The target is the YbhE-type 6-phosphogluconolactonase of the Pseudomonas syringae group, possibly a single domain of it.

Target sequence: MAIHRIDYLQHDIPGFSDPRSMAFSSDGAWLYVGGIDEVYIVNAATHKTFYREKLGTQGYPVKVIGVTPDDRYVYAIYTCNYDVYRIDTVKGIATCIAYFPSVGGAVLNKTATYIYSTHPDMSWISIYRL

Starting minibinder: EFRIEDLEREFKSFEEARNYLRSLRAEHGAYVMIDLNHKIVLVYVGNRRYRFALIEDPKRPGRYRLRRIED

Structure prediction before any mutation:
Amino acid sequence: MAIHRIDYLQHDIPGFSDPRSMAFSSDGAWLYVGGIDEVYIVNAATHKTFYREKLGTQGYPVKVIGVTPDDRYVYAIYTCNYDVYRIDTVKGIATCIAYFPSVGGAVLNKTATYIYSTHPDMSWISIYRL
Amino acid sequence: EFRIEDLEREFKSFEEARNYLRSLRAEHGAYVMIDLNHKIVLVYVGNRRYRFALIEDPKRPGRYRLRRIED
Repeated sequence: MAIHRIDYLQHDIPGFSDPRSMAFSSDGAWLYVGGIDEVYIVNAATHKTFYREKLGTQGYPVKVIGVTPDDRYVYAIYTCNYDVYRIDTVKGIATCIAYFPSVGGAVLNKTATYIYSTHPDMSWISIYRL
Repeated sequence: EFRIEDLEREFKSFEEARNYLRSLRAEHGAYVMIDLNHKIVLVYVGNRRYRFALIEDPKRPGRYRLRRIED
């Protein structure tokens, strides 16, 4: 059987400032994109930004780290001072819940009960219970 | 020399507490995590981790202090 080669790139979507991280909602309806100072809430079907959640003003990228299984909360880190935010997508409010030391990367576990983060300066990983 | 007991002090605001705690990295090589969700501060110095309760003064709202707690 011959190998078929085709171009599968569908879209290039502009309009994001220094985007470095993103996550889908569990239902797949929303895409959360971390940009400078903010999180873009993007409609996954239309690829249009619905809302921008501003986390800071210092010109630093946001690391989106995950979405809760009920799709209510988005966790993100503002990399200026590694402020950890819980974004309530129902109320439209972002709450700072912690200040981490310098973070390389971070993820939620499947149930969103822990944040796992890497800390290269200390040569360890941390497990924070939400 | 930096003494961990010196962290058990009062701060006139949360901003003062946060700024002081953040300064510990540059001044003493300490890594600090401030947990507003659980009202805990963790301070790492060398191989040791120190845990503090982050307590708002009930008589003077907006003022905070740290109290060391066992691991």

All the structures and binding effects described here come from computational prediction, and none has been measured at the bench.

## Neighbors on the first strand

What does I34M+D35I do to the starting binder? The mutant scores far below it. In the binder's first strand, I34 pairs its backbone with target Y99 and rests against that tyrosine, while D35 hydrogen-bonds to target Y128. An isoleucine side chain cannot supply the latter bond, which may matter, but the mutant has no reliable placement on the target to inspect. The start remains the running best.

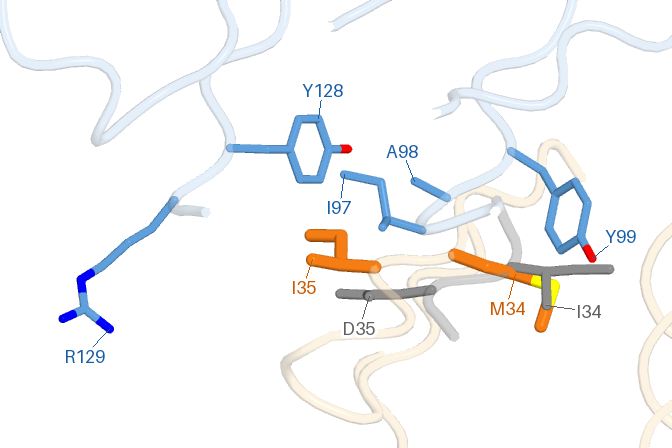
D35I+I34M, with old side chains in gray, new ones in orange and target residues, including Y99 and Y128, in blue. Here and below, any dashes link polar atoms that lie close in one sampled model; some don't hold up in repeat predictions, and the text doesn't count them.

## Close relatives and a histidine

How does R25H+I34L+D35E fare? It is predicted to be severely damaging. Leucine and glutamate preserve the strand's chemistry while changing its shape. In the binder's helix, a mostly neutral histidine replaces R25, which forms a salt bridge with target D121. Lost charge or poorer fit could be responsible, though the new complex is too uncertain to tell.

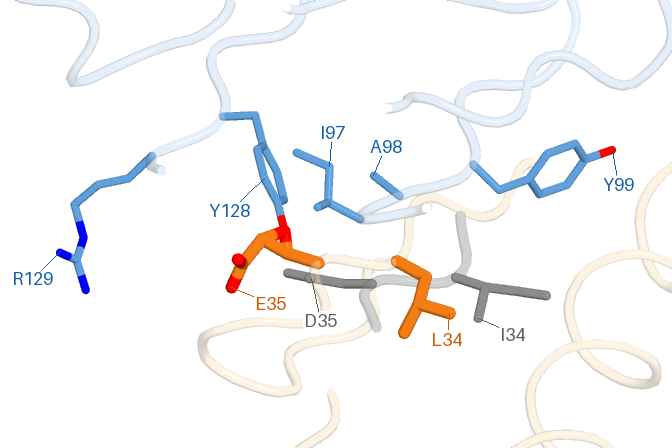
D35E+I34L near target I97, Y99 and Y128.

## An acid in the loop

What if I34M is paired with a loop swap, as I34M+H38D? This scores far below the running best, with no dependable binding geometry. Binder H38 hydrogen-bonds to target Y128 and lies against both it and L130. A small, charged aspartate seems a poor substitute on that largely nonpolar surface, but I34M may share the blame.

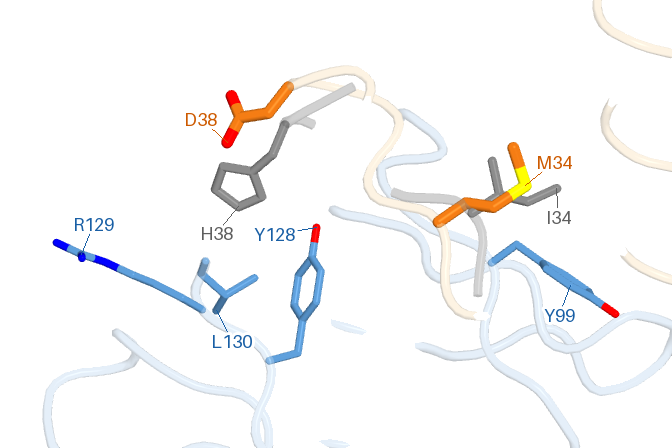
I34M+H38D with target Y99, Y128 and L130.

## Helix, loop and second strand

Does F14L+N37P+Y44K help? No, it is predicted to be highly damaging, and the binder's position becomes uncertain. Binder F14 and Y44 give up aromatic rings that touch target Y99 and W124, respectively. Binder N37 makes a backbone hydrogen bond with target I97, and proline, being rigid and lacking an amide hydrogen, could disturb that pairing.

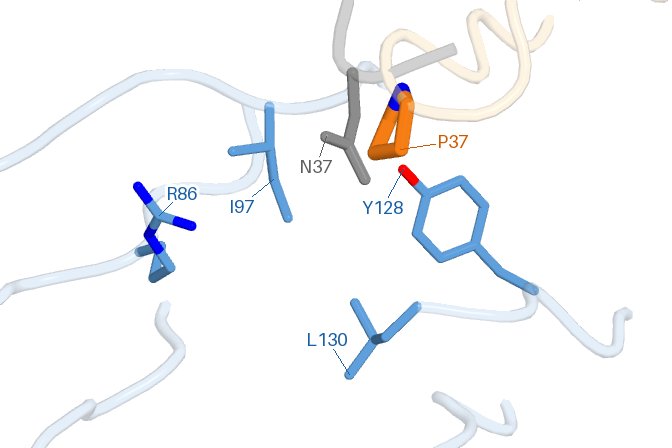
N37P among target R86, I97, Y128 and L130.

## Two charges become neutral

Where does R22N+D35M land? It scores far below the running best. From the helix, binder R22 hydrogen-bonds to target N81, forms a salt bridge with D83 and leans on Y99. Asparagine is shorter and uncharged, and methionine is ill suited to replace D35's bond to target Y128. Either loss is plausible, but no trustworthy complex emerges to settle it.

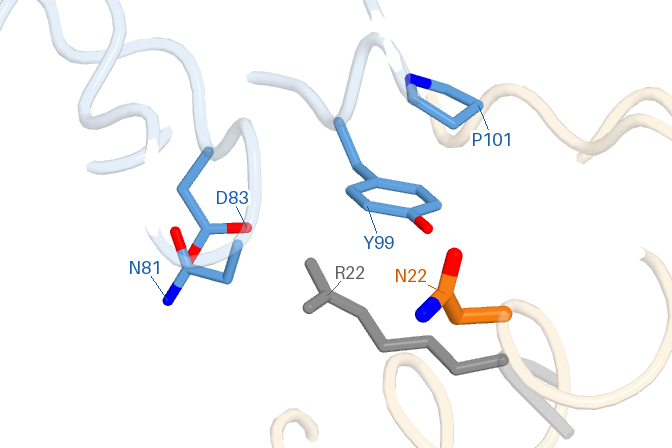
R22N beside target N81, D83 and Y99.

## One larger, one smaller

What comes of V32F+D35A? The pair is predicted to be damaging. Binder position 32 only grazes target Y99, F100 and P101, whether it holds valine or phenylalanine. A35 still touches target Y128 but cannot hydrogen-bond to it, and binder H38 loses its own bond to that tyrosine. This suggests that D35 helps organize the local polar contacts, although V32F may also contribute.

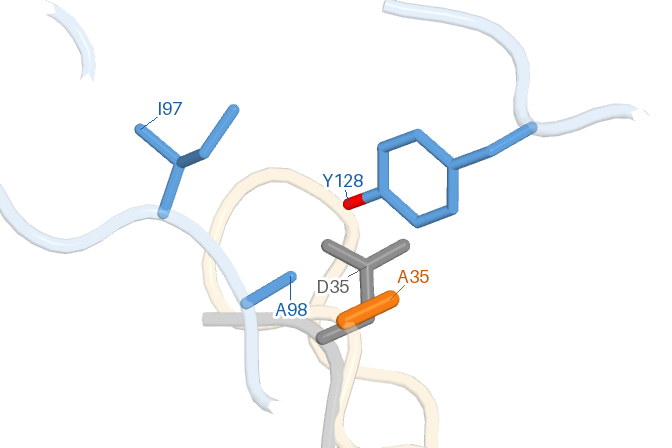
D35A with target I97, A98 and Y128.

## Histidine, glutamate and serine

Can the binder take R18H+Y31E+D35S? Apparently not, since it scores far below the running best and finds no convincing placement. Binder R18 originally hydrogen-bonds to target Y99, and Y31 covers target P101 and M122. Putting a carboxylate against those nonpolar side chains is probably costly, and the bonds made by R18 and D35 are at risk too.

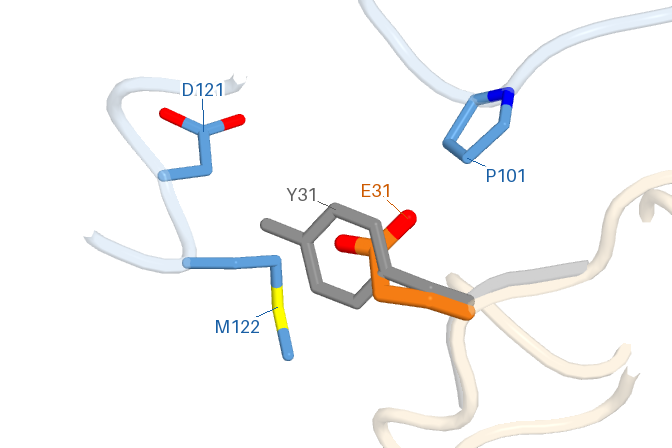
Y31E, laid onto the earlier design's pose, near target P101, D121 and M122.

## A ring at position 36

What is the effect of R25N+L36F? It is predicted to be very damaging. Binder L36 nestles against target C96, I97 and Y99 while bonding to the I97 backbone. Phenylalanine may fit there poorly, and asparagine cannot keep R25's salt bridge with target D121. With the mutant's docking unresolved, both explanations remain inferences.

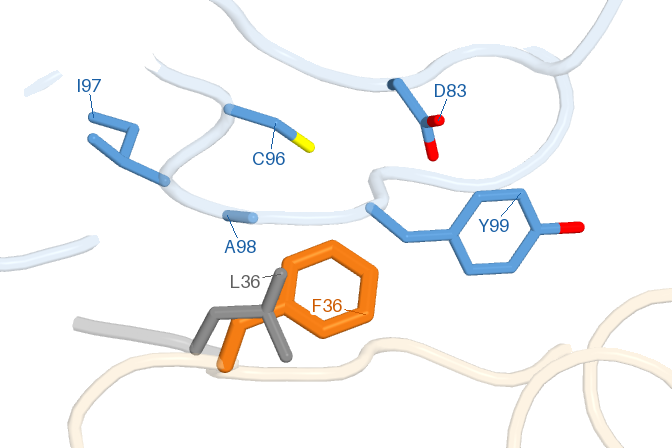
L36F near target C96, I97 and Y99.

## A serine in the strand

How about R22K+I34S+L36F? The result scores far below the running best, without a well-defined complex. All three original binder residues touch target Y99. Lysine keeps the charge at 22, but serine removes much of the nonpolar surface at 34 and phenylalanine adds bulk at 36, so the fit around that tyrosine may be spoiled.

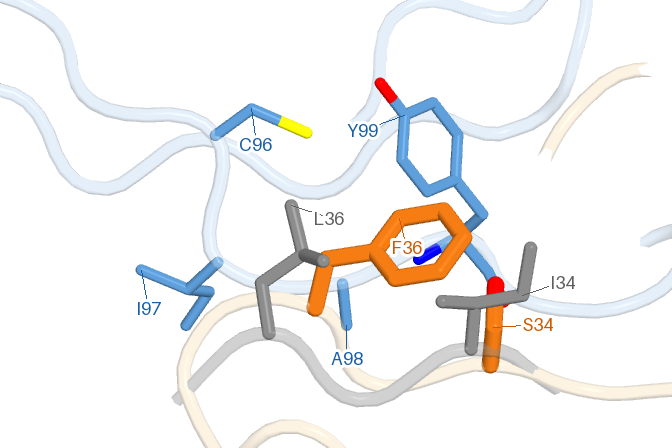
L36F+I34S, superimposed on the earlier design's pose, with target C96, I97, A98 and Y99.

## Like for like

Is R25K+I34V tolerated? No, it scores below the running best. Lysine could in principle still pair with target D121, and valine is just one carbon short of the isoleucine that meets target Y99. Yet the binder cannot be placed with confidence, so contacts do not explain the drop.

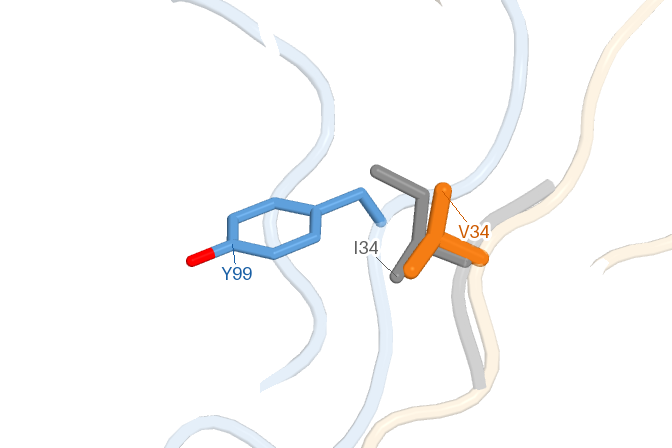
I34V beside target Y99.

## Three scattered positions

What happens with L21A+R49W+E70P? This mutant scores far above the start and becomes the running best, with all three swaps carried forward. None of the original residues touches the target consistently. Now A21 in the helix meets target Y99, and W49 in the third strand lies against target W124, while P70 makes no lasting contact.

The helix contacts also shift. Binder F14 picks up target D83 and C96, and R18 picks up target N81. Meanwhile, the hydrogen bonds from R18 to target Y99 and from R22 to target N81 disappear, as does L36's contact with Y99. Alanine may let the helix settle closer while tryptophan adds aromatic packing, but no swap is tested alone.

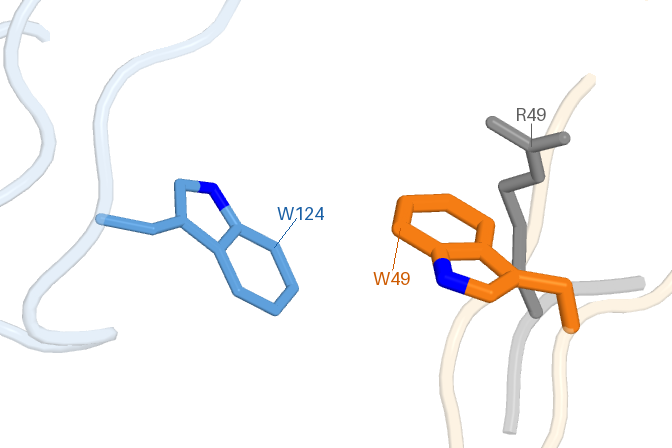
R49W next to target W124.

## Moving the aromatic along the strand

Does Y31N+I34W build on that? No, it is predicted to be severely damaging and leaves the binding mode unclear. In the running best, binder Y31 sits among target P101, H119, M122 and W124 and hydrogen-bonds to S126. Asparagine is probably too short to span that patch, and tryptophan at 34 may crowd the backbone pairing with target Y99.

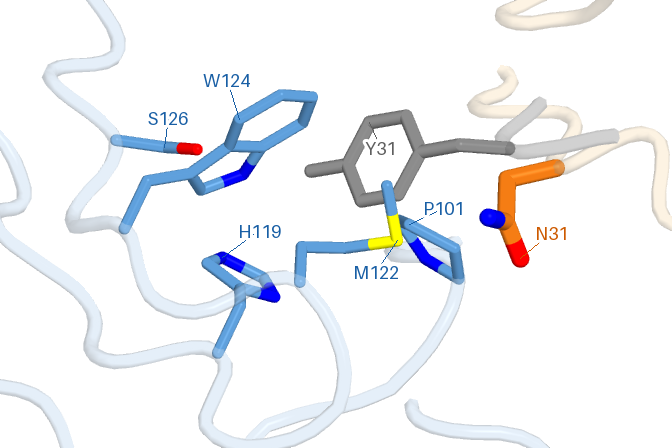
Y31N with target P101, H119, M122, W124 and S126.

## Two aromatics and a proline

How does F14Y+R22F+Y31P compare? It scores far below the running best. Binder Y14 gains a hydrogen bond to target D83 but leaves Y99, and F22 only brushes that tyrosine, where R22 had rested against it. P31 retains target P101 and M122 while losing H119, W124 and the bond to S126. That shrunken footprint is a likely cause, and proline may also distort the strand.

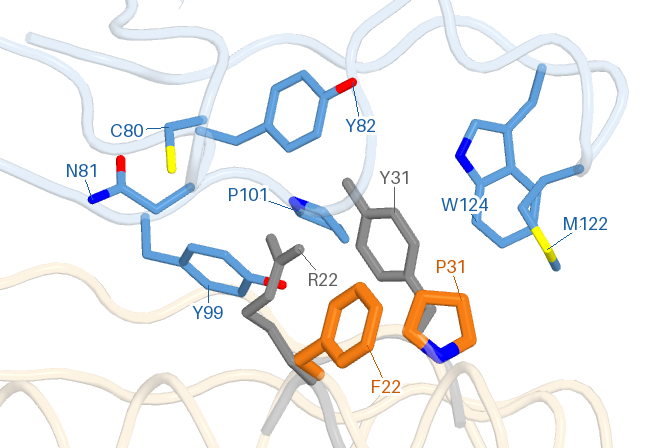
Y31P+R22F near target N81, Y99, P101, M122 and W124.

## Three nonpolar replacements

Would a greasier surface, R25F+Y31L+L36F, suit the target? It is predicted to be strongly damaging. Binder F25 touches target D121 but loses arginine's salt bridge to it and hydrogen bond to S102. L31 reaches only target P101 and M122. F36 keeps its backbone bond to target I97 but loses C96, and binder R22 slips off target Y99. Extra hydrophobicity seems a poor trade for these specific contacts.

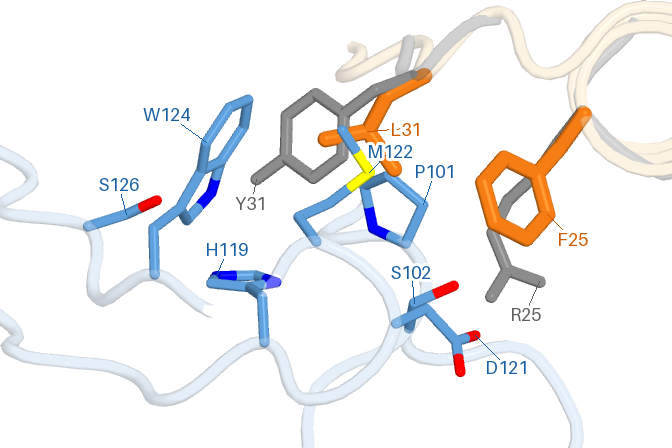
Y31L+R25F with target P101, S102, D121, M122 and S126.

## Larger rings at 33 and 37

What do the swaps M33W+N37Y bring? Together they score below the running best. Binder W33 keeps methionine's contacts with target F100 and P101 but exchanges Y128 for H119 and M122. It may be intruding on its neighbors: binder Y31 loses target H119 and W124 while gaining D121, and binder Y44 loses target M122. Y37 simply preserves the backbone bond to target I97.

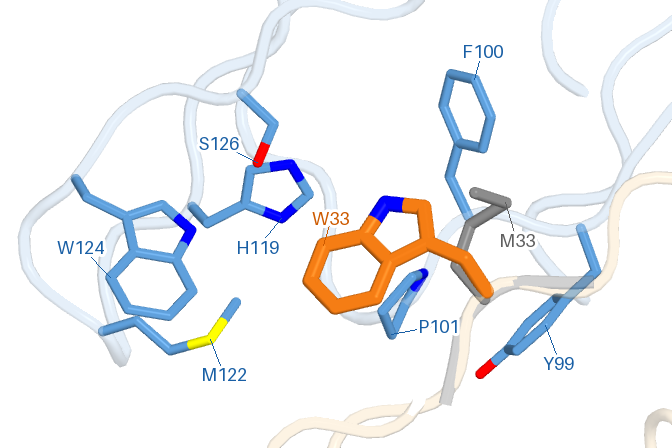
M33W among target F100, P101, H119 and M122.

## Two swaps along the helix

What about F14Y+R22M? It is predicted to be advantageous, and both swaps join the running best. Binder Y14 gives up target Y99, keeps D83 and C96, and adds a hydrogen bond to D83, a natural partner for its hydroxyl. Flexible M22 maintains contact with target Y99 and also reaches N81.

Either swap could supply the gain. Since F14Y makes the same contacts in F14Y+R22F+Y31P, that mutant's drop probably comes from its other swaps.

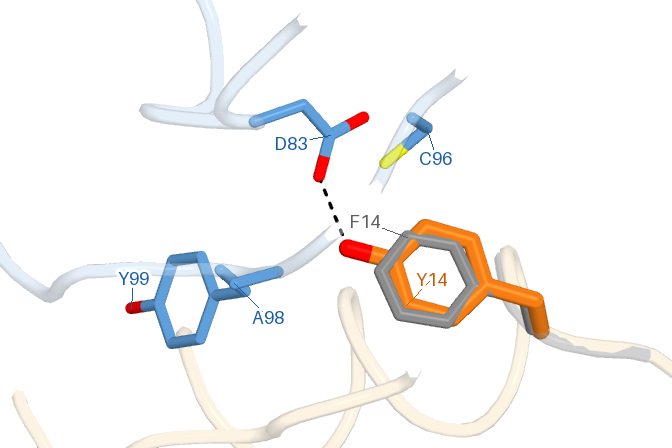
F14Y beside target D83, C96 and Y99.

## Lysine, leucine and tryptophan

Where does R25K+N37L+V45W stand? It scores above the running best, and all three swaps are kept. Binder K25 preserves the salt bridge with target D121 and lies against S102. L37 retains the backbone bond to target I97 and adds a nonpolar contact with L130. Position 45 has no consistent target contact before or after, so contacts cannot explain any part it plays.

The credit cannot be divided, but lysine's presence here hints that valine is the trouble in R25K+I34V, albeit in a different background.

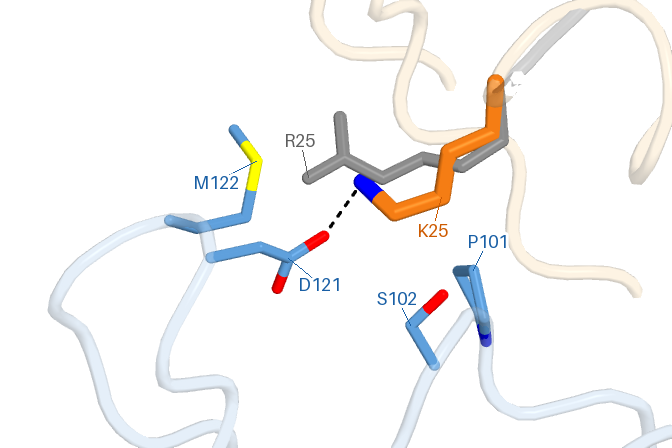
R25K near target S102 and D121.

## What this target wants

The best design overall carries F14Y+L21A+R22M+R25K+N37L+V45W+R49W+E70P. It scores far above the start, and its interface is predicted with confidence.

Its sequence: EFRIEDLEREFKSYEEARNYAMSLKAEHGAYVMIDLLHKIVLVYWGNRWYRFALIEDPKRPGRYRLRRIPD

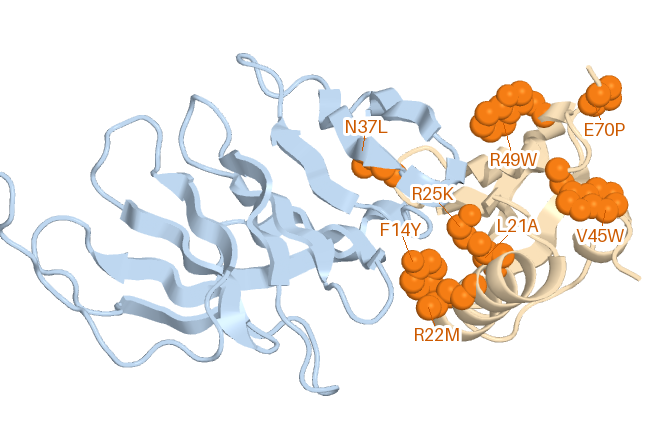
The whole final complex, with the target in pale blue, the binder in pale orange and side chains that differ from the start as orange spheres.

The predictions favor a binder whose first strand and following loop pair with the target backbone at I97 and Y99. That segment does best with isoleucine at 34, leucines at 36 and 37, and D35 and H38 hydrogen-bonding to target Y128. Methionine at 33 fits against target F100, P101 and Y128, while tyrosine at 31 both covers the patch around target M122 and bonds to S126.

On the helix, they favor tyrosine at 14 and arginine at 18 facing target D83, a small residue at 21 and methionine at 22 against target Y99, and a positive charge at 25 for target D121. Aromatic side chains at binder positions 44 and 49 suit target W124.

They disfavor replacing binder Y31, I34 or D35, putting bulky rings at 33 or 36, neutralizing position 25, or introducing proline at 37 or an acid at 38. Because every mutant combines several swaps, these preferences are best supported where the pattern recurs, at positions 25, 31, 34, 35 and 36.